The target is a probable nicotinate-nucleotide adenylyltransferase from Bacillota, and its sequence, possibly one domain of the protein, is MKLGILGATFDPVHKAHLQMAKYALDYCEYVLLTPCTKPPHKDHDSITEDSTRYMLLCLALDGYERLIASDIELKRETTTYTIDTLRQVKEEYPAFDEIVYIIGADTLFQLTTWKEHEEVFKLCSFLVFEREGFTRKQIHERIDILKKDYNANIIFDIRSVSEISSSVIRKAIVEGDDSIEWMLDKRVYRYIKENGIYK
The binder we start from is an 86-residue minibinder: MSKKMSKKEKKKKKLKDRINSLKNALDVLEDLKNKPIRFIEKYKDDEEMRNHPIYKNKVRQAKRLDEMIKDTEKELKKVEKELKKV

The predicted pose of the binder on its target:
Amino acid sequence: MKLGILGATFDPVHKAHLQMAKYALDYCEYVLLTPCTKPPHKDHDSITEDSTRYMLLCLALDGYERLIASDIELKRETTTYTIDTLRQVKEEYPAFDEIVYIIGADTLFQLTTWKEHEEVFKLCSFLVFEREGFTRKQIHERIDILKKDYNANIIFDIRSVSEISSSVIRKAIVEGDDSIEWMLDKRVYRYIKENGIYK
Amino acid sequence: MSKKMSKKEKKKKKLKDRINSLKNALDVLEDLKNKPIRFIEKYKDDEEMRNHPIYKNKVRQAKRLDEMIKDTEKELKKVEKELKKV
């Protein structure tokens, strides 16, 4: 069995995250969505910023039985490295013999900056989605280099993913701009609006 | 508010807004917890499902959501006590 991992801040989770996770189900039986720890940004809230991101992720994934909100990276008190997540997932999910790490094309060009990246290439394959700023030719050429230099296993899925950014969403919310509603699960958007999240 | 509030009135409003936010969070957390709980109860006697990664994850989710509820309830009580002092 193959297990997908989609790591992001999910600050907040948005429809591009959901699209990538859903498309990844063509390659994996299940996908873990793993919010990373984020430095505290705001005053005291009953739910920490990590807990709020996890809760909103649970809301967005409700009804998708093969997409799983996982707090595996939220239990760490220090910087989360992908290599640590991969080792923990292999230990906790021994029924899965393959891990597929899901990334956008921008991350594909940053993989060799990751802690222990040579070991990361041995522990998982990558599923790559096209993102603005990178042509398919650039993506294929980068994949060829990583395969040659590291024996990386990389799959490029050419299906379109919406160009949505959490930072654009957060800025819009601060400015009272409701035009970004379509970018979010409606339960997530409603909770953010009703509770003044990101204001 | 059309009229500028005193420092004490601003503190009361902030605490009341905090209480409302905490209550809303509890409502969402309770609803989110019910679904993994029902899944666990439905399959608790199914040996194949109990060993399945999805079942194990539902147990993990239920535990985390329960911890978040307890933390939120504790904070709510704290903020309610603080409001009474103002």
């Amino acid at each position: 069995m193959k297990l997908g991992i989609l790591g992001a801040t999910f600050d907040p989770v948005h429809k591009a995250h959901l699209q990538m996770a859903k498309y990844a189900l063509d390659y994996c039986e299940y996908v873990l969505l793993t919010p990373c720890t984020k430095p505290p940004h705001k005053d005291h809230d009953s739910i920490t910023e990590d807990s709020t991101r996890y809760m909103l992720l649970c809301l967005a994934l409700d009804g998708y039985e093969r997409l799983i909100a996982s707090d595996i990276e939220l239990k760490r008190e220090t910087t989360t490295y992908t290599i640590d997540t991969l080792r923990q997932v292999k230990e906790e999910y021994p029924a899965f013999d393959e891990i597929v790490y899901i990334i956008g094309a921008d991350t594909l060009f940053q993989l060799t900056t990751w802690k222990e990246h040579e070991e990361v290439f041995k522990l998982c394959s990558f599923l790559v989605f096209e993102r603005e700023g990178f042509t398919r030719k650039q993506i294929h050429e980068r994949i060829d280099i990583l395969k040659k230099d590291y024996n990386a296993n990389i799959i490029f899925d050419i299906r379109s993913v919406s160009e949505i950014s959490s930072s654009v969403i957060r800025k819009a919310i601060v400015e009272g701009d409701d035009s970004i509603e379509w970018m979010l699960d409606k339960r997530v958007y409603r909770y953010i609006k009703e509770n003044g999240i990101y204001k | 508010m059309s009229k500028k509030m005193s420092k004490k009135e601003k503190k009361k409003k902030k605490l009341k807004d905090r209480i409302n936010s905490l209550k809303n969070a509890l409502d969402v957390l309770e609803d989110l917890k019910n679904k993994p709980i029902r899944f666990i109860e439905k399959y608790k006697d199914d040996e194949e499902m109990r060993n399945h990664p999805i079942y194990k994850n539902k147990v993990r989710q239920a535990k985390r959501l329960d911890e978040m509820i307890k933390d939120t309830e504790k904070e709510l009580k704290k903020v309610e006590k603080e409001l009474k002092k103002v």

Enzymes of this family help make NAD. Everything I show today, structures and outcomes alike, is computed; nothing has been measured, and whether any of these designs binds is unknown.

Let's look at the site. The binder lays two helices, helix 1 and helix 3, on the target. From helix 1, Val28, Leu29 and Leu32 reach a greasy patch formed by the target's Met55, Cys58, Leu59 and Tyr191. Near the start of helix 3, Pro53 and Ile54 face a second patch, with Tyr30, Ile68 and Phe96. Further along, Arg60 and Arg64 meet target acids, Asp71 and Glu92. Polar target residues, including Ser46 and Asn195, lie toward the edges.

Each mutant is built on the current lead, the best design so far. As each mutation comes up, try to guess its effect.

## Mutant 1: S21N

The first mutation, S21N on helix 1, is computed to be favorable. Ser21 only grazes the target's Asn195; Asn21 touches Tyr191 as well, still lightly. A longer, polar side chain may suit this polar edge a little better, though such slight contacts explain only so much. S21N is carried forward and becomes the current lead.

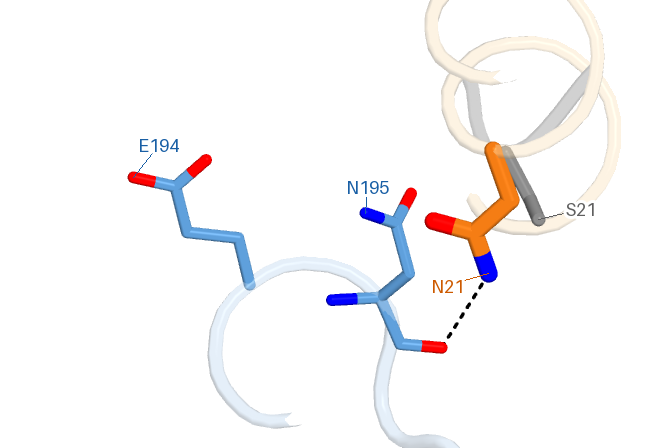
S21N on the binder, with the old side chain in gray, the new one in orange and the target's Glu194 and Asn195 in blue. Throughout, dashed lines are the polar contacts of just the one model drawn; the text counts only contacts that most of the models share.

## Mutant 2: R64D

With R64D, on helix 3, the modelled interface deteriorates sharply. In the current lead, Arg64 lies against the target's Tyr54, Asp71 and Leu74 and forms a salt bridge with Asp71. Asp64 has no reliably predicted position. The likely reason is charge: an acid replaces a base beside a target acid, so attraction gives way to repulsion. The current lead stays.

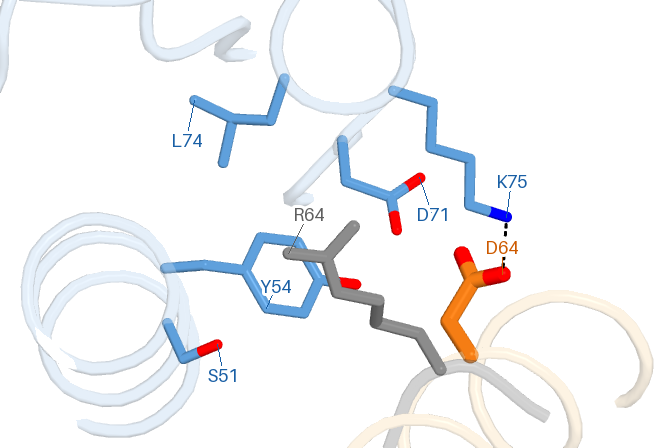
R64D on the binder, near the target's Ser51, Tyr54, Asp71, Leu74 and Lys75.

## Mutant 3: L32M and Q61M

This mutant pairs L32M on helix 1 with Q61M on helix 3, and its predicted affinity falls heavily. Leu32 covers the target's Cys58 and Leu59; Met32 covers Met55 and Cys58 instead. Gln61 lightly touches Tyr54, Cys58 and Ala69, whereas Met61 settles on Cys58 alone. Both new side chains still find greasy partners, so the contacts don't account for so large a drop, and we can't say which mutation is responsible. Neither is kept.

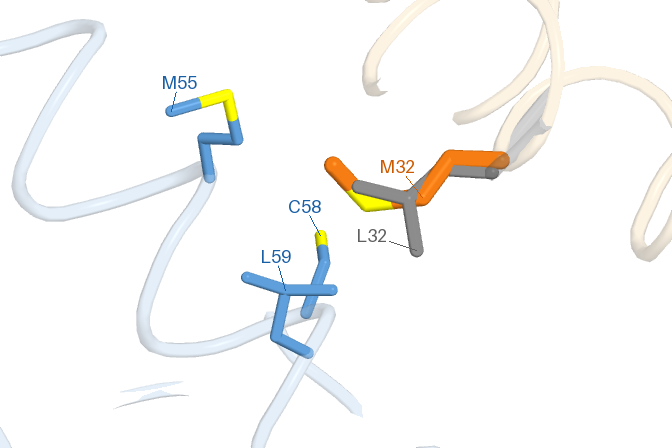
L32M on the binder, near the target's Met55, Cys58 and Leu59.

## Mutant 4: Q61I

Now Q61I alone, which is expected to leave affinity about where it was. Ile61 keeps light touches on the target's Tyr54 and Ala69 and loses the one on Cys58. Elsewhere, Arg60 loses its salt bridge with Asp71. Gln61 makes only glancing contact here, so there may be little to lose by swapping it. The current lead is unchanged.

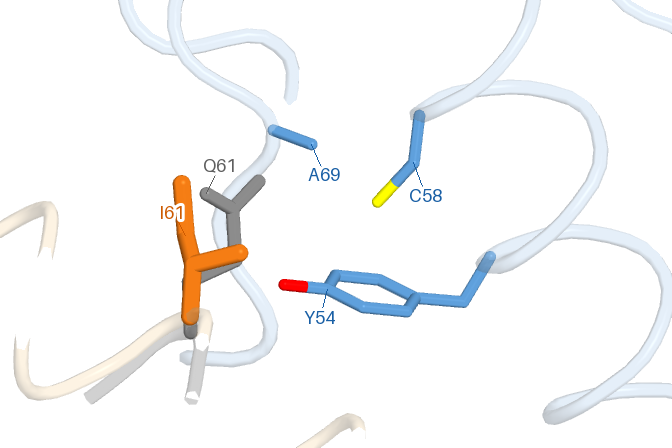
Q61I on the binder, near the target's Tyr54, Cys58 and Ala69.

## Mutant 5: I54V

I54V, on helix 3, is computed to be unfavorable. Ile54 rests on the target's Tyr30 and Ile68; Val54 holds Tyr30 but no longer reaches Ile68. Valine is shorter, which plausibly costs that greasy contact. Ala25 gains a contact with the target's Ile47, but the prediction still goes down. Ile54 remains.

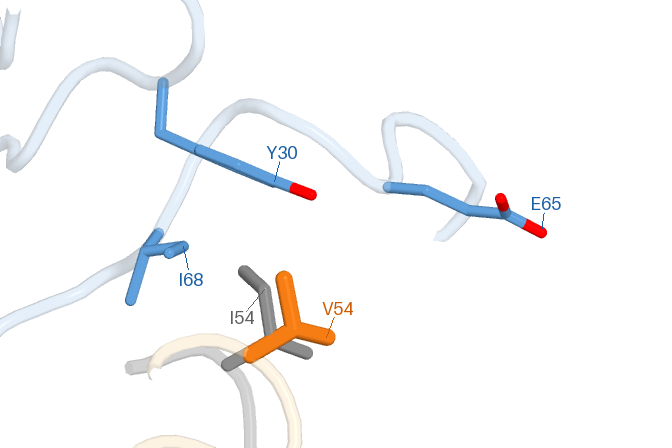
I54V on the binder, near the target's Tyr30, Glu65 and Ile68.

## Mutant 6: V28F

V28F, in the middle of helix 1, is expected to reduce affinity by a wide margin. Val28 nestles against the target's Met55, Leu59 and Tyr191, while Phe28 has no position the model trusts. Phenylalanine is greasy too, so size is the likelier problem: the space that holds valine may be too small for a ring. We keep Val28.

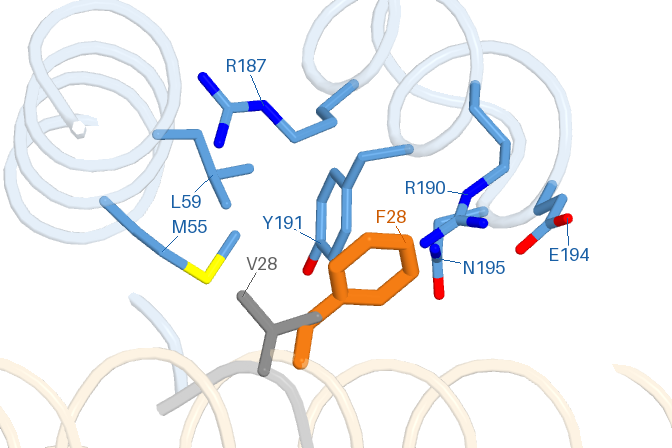
V28F on the binder, near the target's Met55, Leu59, Arg187, Arg190, Tyr191, Glu194 and Asn195.

## Mutant 7: R60M

For R60M, on helix 3, predicted affinity barely moves. That may surprise you, because Arg60 bridges two target acids, Asp71 and Glu92, and Met60 merely brushes Lys75. One possible reason is that Lys75 carries the same charge as the arginine, and its nearness may offset part of what the salt bridges give. Arg60 stays in the current lead.

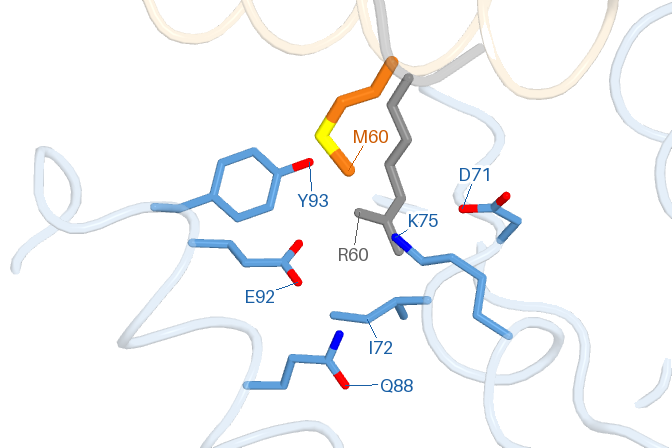
R60M on the binder, near the target's Asp71, Ile72, Lys75, Gln88, Glu92 and Tyr93.

## Mutant 8: P53F

With P53F, at the start of helix 3, the modelled interface improves greatly. Pro53 covers the target's Tyr93 and Phe96. Phe53 keeps both and adds Leu3, Tyr30, Leu32 and Ile68. A large aromatic side chain among greasy and aromatic neighbors probably buries much more surface. Two contacts disappear, Lys35 with Asp62 and His52 with Tyr30, without canceling the gain. P53F joins S21N in the current lead.

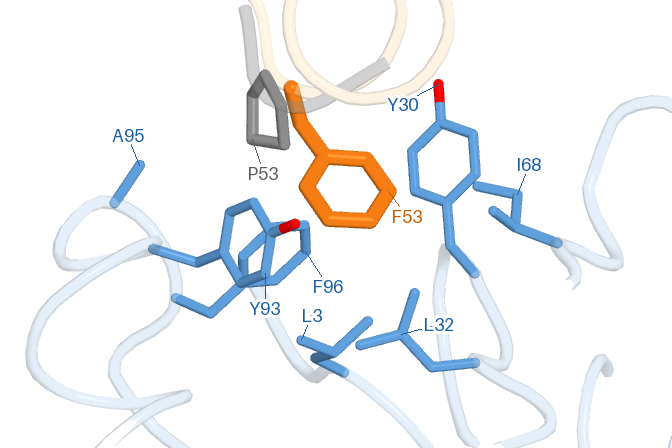
P53F on the binder, near the target's Leu3, Tyr30, Leu32, Ile68, Tyr93, Ala95 and Phe96.

## Mutant 9: L32K

L32K, back on helix 1, is computed to be unfavorable. Lys32 gains a salt bridge with the target's Asp62 and keeps Cys58, but gives up Leu59. Asn24 also picks up a contact with Asn195. The new charge pair seems not to repay what is lost when a charged side chain replaces a greasy one on a greasy patch. Leu32 holds its place.

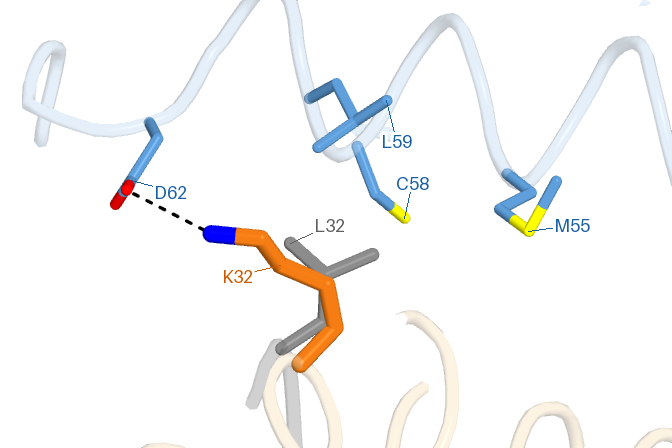
L32K on the binder, near the target's Met55, Cys58, Leu59 and Asp62.

## Mutant 10: I54L and K58S

I54L and K58S, both on helix 3, come together, and the pair is expected to enhance affinity. Leu54 stays on the target's Tyr30, as Ile54 does. Lys58 has a salt bridge with Glu65, and Ser58 makes no lasting contact. Meanwhile, Lys56 gains a hydrogen bond to the backbone of Glu92 and a contact with Tyr93, while Arg18 loses its hydrogen bond to the backbone of His44. The gains at Lys56 may outweigh the lost salt bridge, but nothing here separates the two mutations. Both enter the current lead.

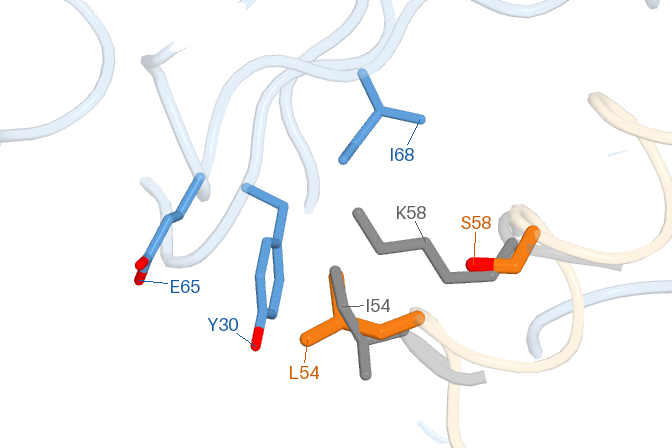
I54L and K58S on the binder, near the target's Tyr30, Glu65 and Ile68.

## Mutant 11: E80Q

E80Q, far along helix 3, leaves the modelled interface about as good as before. Neither Glu80 nor Gln80 has a lasting contact with the target, which fits the flat result. Elsewhere, Arg18 comes to rest on Asp45 and Lys35 forms a salt bridge with Glu65, with no visible benefit. The current lead carries on as it was.

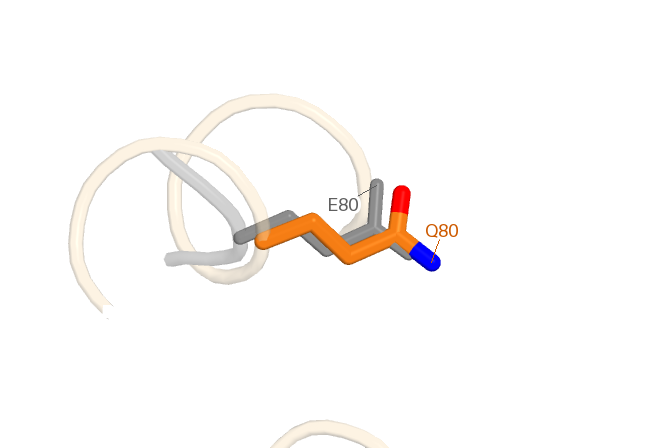
E80Q on the binder, with no target residue close enough to be drawn.

## Mutant 12: A25I

With A25I, on helix 1, predicted affinity falls. Ala25 lightly touches the target's Ile47, Met55 and Tyr191; Ile25 sits firmly on Ile47 but loses the other two. A greasy side chain on a greasy partner sounds helpful, so the contacts give no clear reason for the decline. Ala25 is retained.

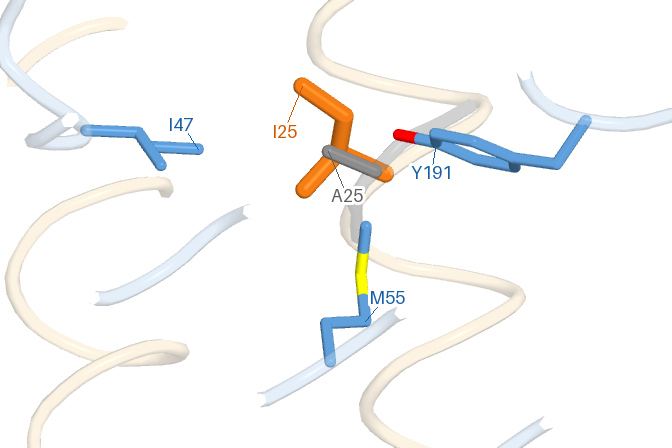
A25I on the binder, near the target's Ile47, Met55 and Tyr191.

## Mutant 13: A25F and Q61I

A25F on helix 1, combined with Q61I on helix 3, is computed to be neutral. Phe25 spreads over the target's Ile47, Ser51, Thr52 and Met55. Ile61 loses the hydrogen bond that Gln61 makes to the backbone of Ala69. Leu22 gains Ile47 and Glu75 a hydrogen bond to Ser46, while Leu65 lets go of Tyr54. Gains and losses may simply balance, and the pair can't tell us what either mutation does alone. Neither is adopted.

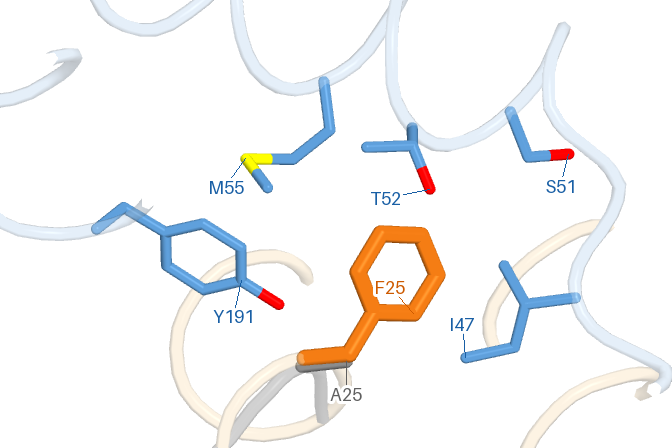
A25F on the binder, near the target's Ile47, Ser51, Thr52, Met55 and Tyr191.

## Mutant 14: E75L

E75L, on helix 3, is expected to make little difference to affinity. Glu75 just touches the target's Ser46, and Leu75 rests on both Asp45 and Ser46. Arg18 also reaches Asp45. More contact, then, but a greasy side chain probably earns little from polar and charged neighbors. Glu75 stays.

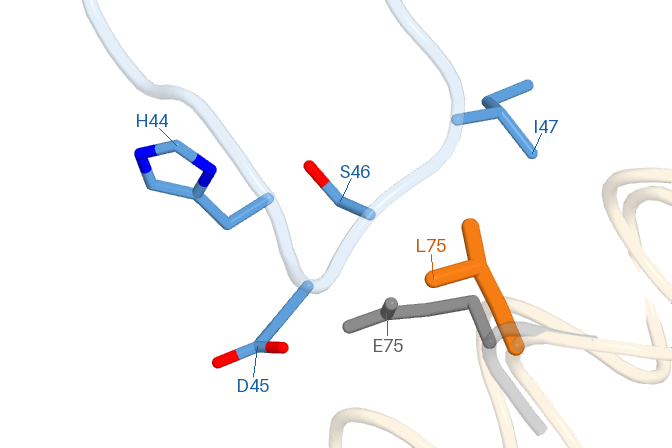
E75L on the binder, near the target's His44, Asp45, Ser46 and Ile47.

## Mutant 15: L22F and Q61I

Next, L22F on helix 1 together with Q61I on helix 3: the modelled interface neither improves nor deteriorates noticeably. Phe22 lies on the target's Ser46 and Ile47, where Leu22 only brushes Ser46. Against that, the hydrogen bond from Gln61 to the backbone of Ala69 goes, as do the contacts of Leu32 with Met55 and Leu65 with Tyr54. These may offset one another. The current lead keeps Leu22 and Gln61.

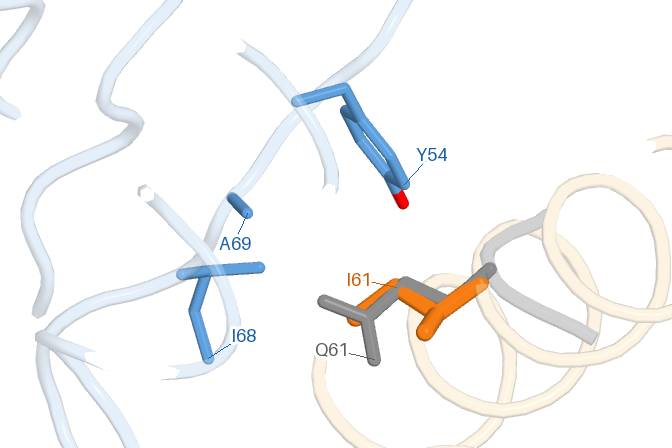
Q61I on the binder, from the mutant that also carries L22F, near the target's Tyr54, Ile68 and Ala69.

## Mutant 16: N57Q

Predicted affinity holds steady with N57Q, on helix 3. Gln57 still packs against the target's Ile68 and keeps the hydrogen bond to Tyr93, though it no longer packs on that ring. Lys56 loses its contacts with Glu92 and Tyr93, and Arg60 its packing on Asp71. Glutamine has the same amide group as asparagine, which may be why the swap is tolerated. Asn57 remains.

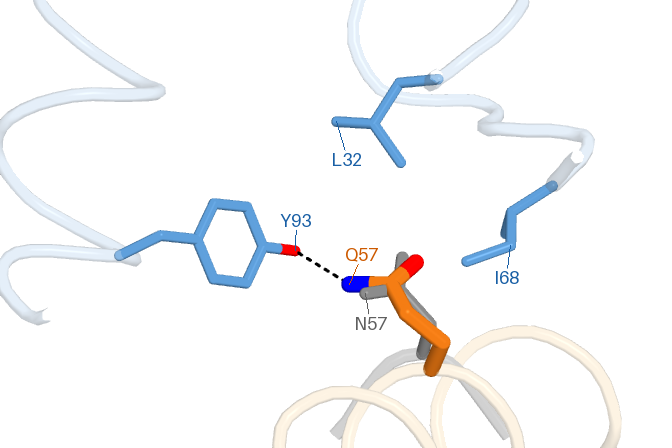
N57Q on the binder, near the target's Leu32, Ile68 and Tyr93.

## Mutant 17: L29M and F53P

L29M on helix 1 and F53P on helix 3 form a pair that is computed to be unfavorable. Met29 stays on the target's Met55, just as Leu29 does. Pro53 keeps Tyr93 and Phe96 but loses Leu3, Tyr30, Leu32 and Ile68. His52 returns to Tyr30, while Asn57 loses Tyr93 and Arg60 its packing on Asp71. The smaller greasy surface at position 53 is a plausible cause, though L29M may contribute. Both mutations are dropped.

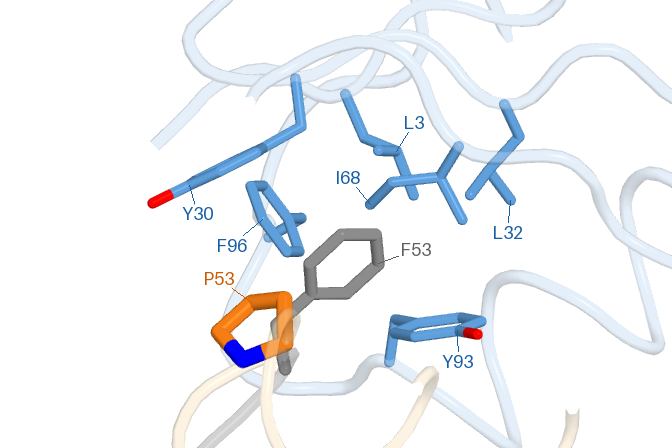
F53P on the binder, near the target's Leu3, Tyr30, Leu32, Ile68, Tyr93 and Phe96.

## Mutant 18: L22Y

L22Y, on helix 1, is expected to leave affinity essentially unchanged. Tyr22 settles on the target's Ser46, which Leu22 only grazes. Arg18 gains Asp45 and Ala25 gains Ile47. These extra contacts sit at the polar edge of the site, where they may add little. Leu22 stays.

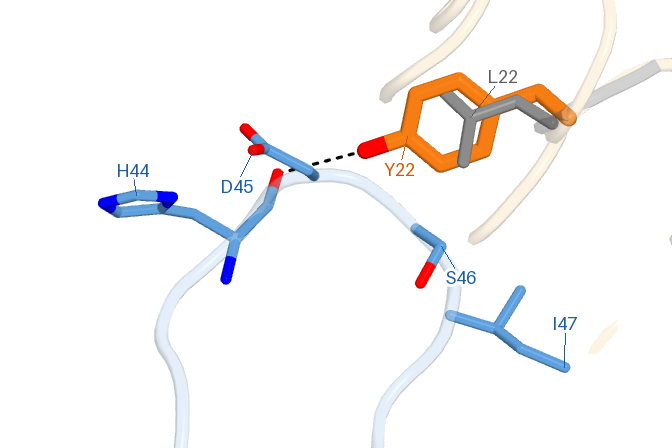
L22Y on the binder, near the target's His44, Asp45, Ser46 and Ile47.

## Where we end up

The best design overall is the current lead from mutant 10, carrying S21N, P53F, I54L and K58S, and its predicted affinity is far above that of the starting design: MSKKMSKKEKKKKKLKDRINNLKNALDVLEDLKNKPIRFIEKYKDDEEMRNHFLYKNSVRQAKRLDEMIKDTEKELKKVEKELKKV

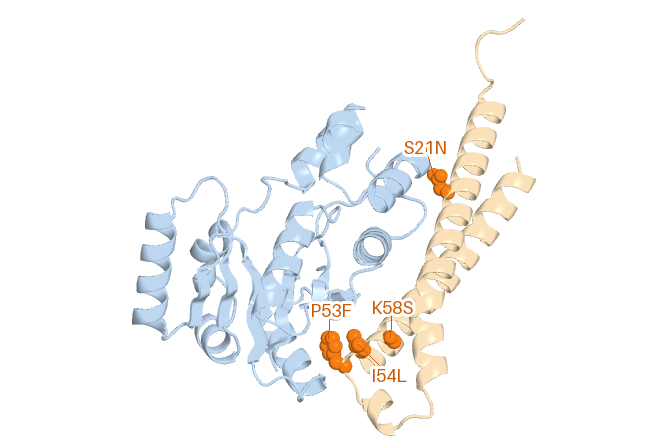
The whole final complex, with the target in pale blue, the binder in pale orange and the side chains that differ from the start as orange spheres.

## What this target wants from a binder

The predictions favor a greasy core on two helices. At position 53, they favor a large aromatic side chain that fills the patch around Tyr30, Ile68, Tyr93 and Phe96; this is the clearest gain we see. At 54, leucine or isoleucine looks better than the shorter valine, though leucine was tested only alongside K58S.

On helix 1, position 28 wants something compact like valine, not a bulky ring. Position 32 wants leucine: lysine is predicted to be worse even with a new salt bridge, and methionine appears only in a pair that does badly.

Charge matters most at position 64, where the predictions favor a base facing Asp71 and warn strongly against an acid. Yet not every salt bridge counts: Arg60 can become methionine at little predicted cost.

Around this core there is more freedom. Asparagine is mildly preferred at 21. Positions 22, 57, 75 and 80 tolerate the changes tried, and 61 accepts glutamine or isoleucine, while methionine there is clouded by its partner mutation. At 25, alanine is the safe choice, since isoleucine is predicted to hurt and phenylalanine is neutral only in combination.

So the predictions favor filling the greasy patches with side chains of the right size, keeping the base at 64, and not expecting extra contacts at the polar edge to add much.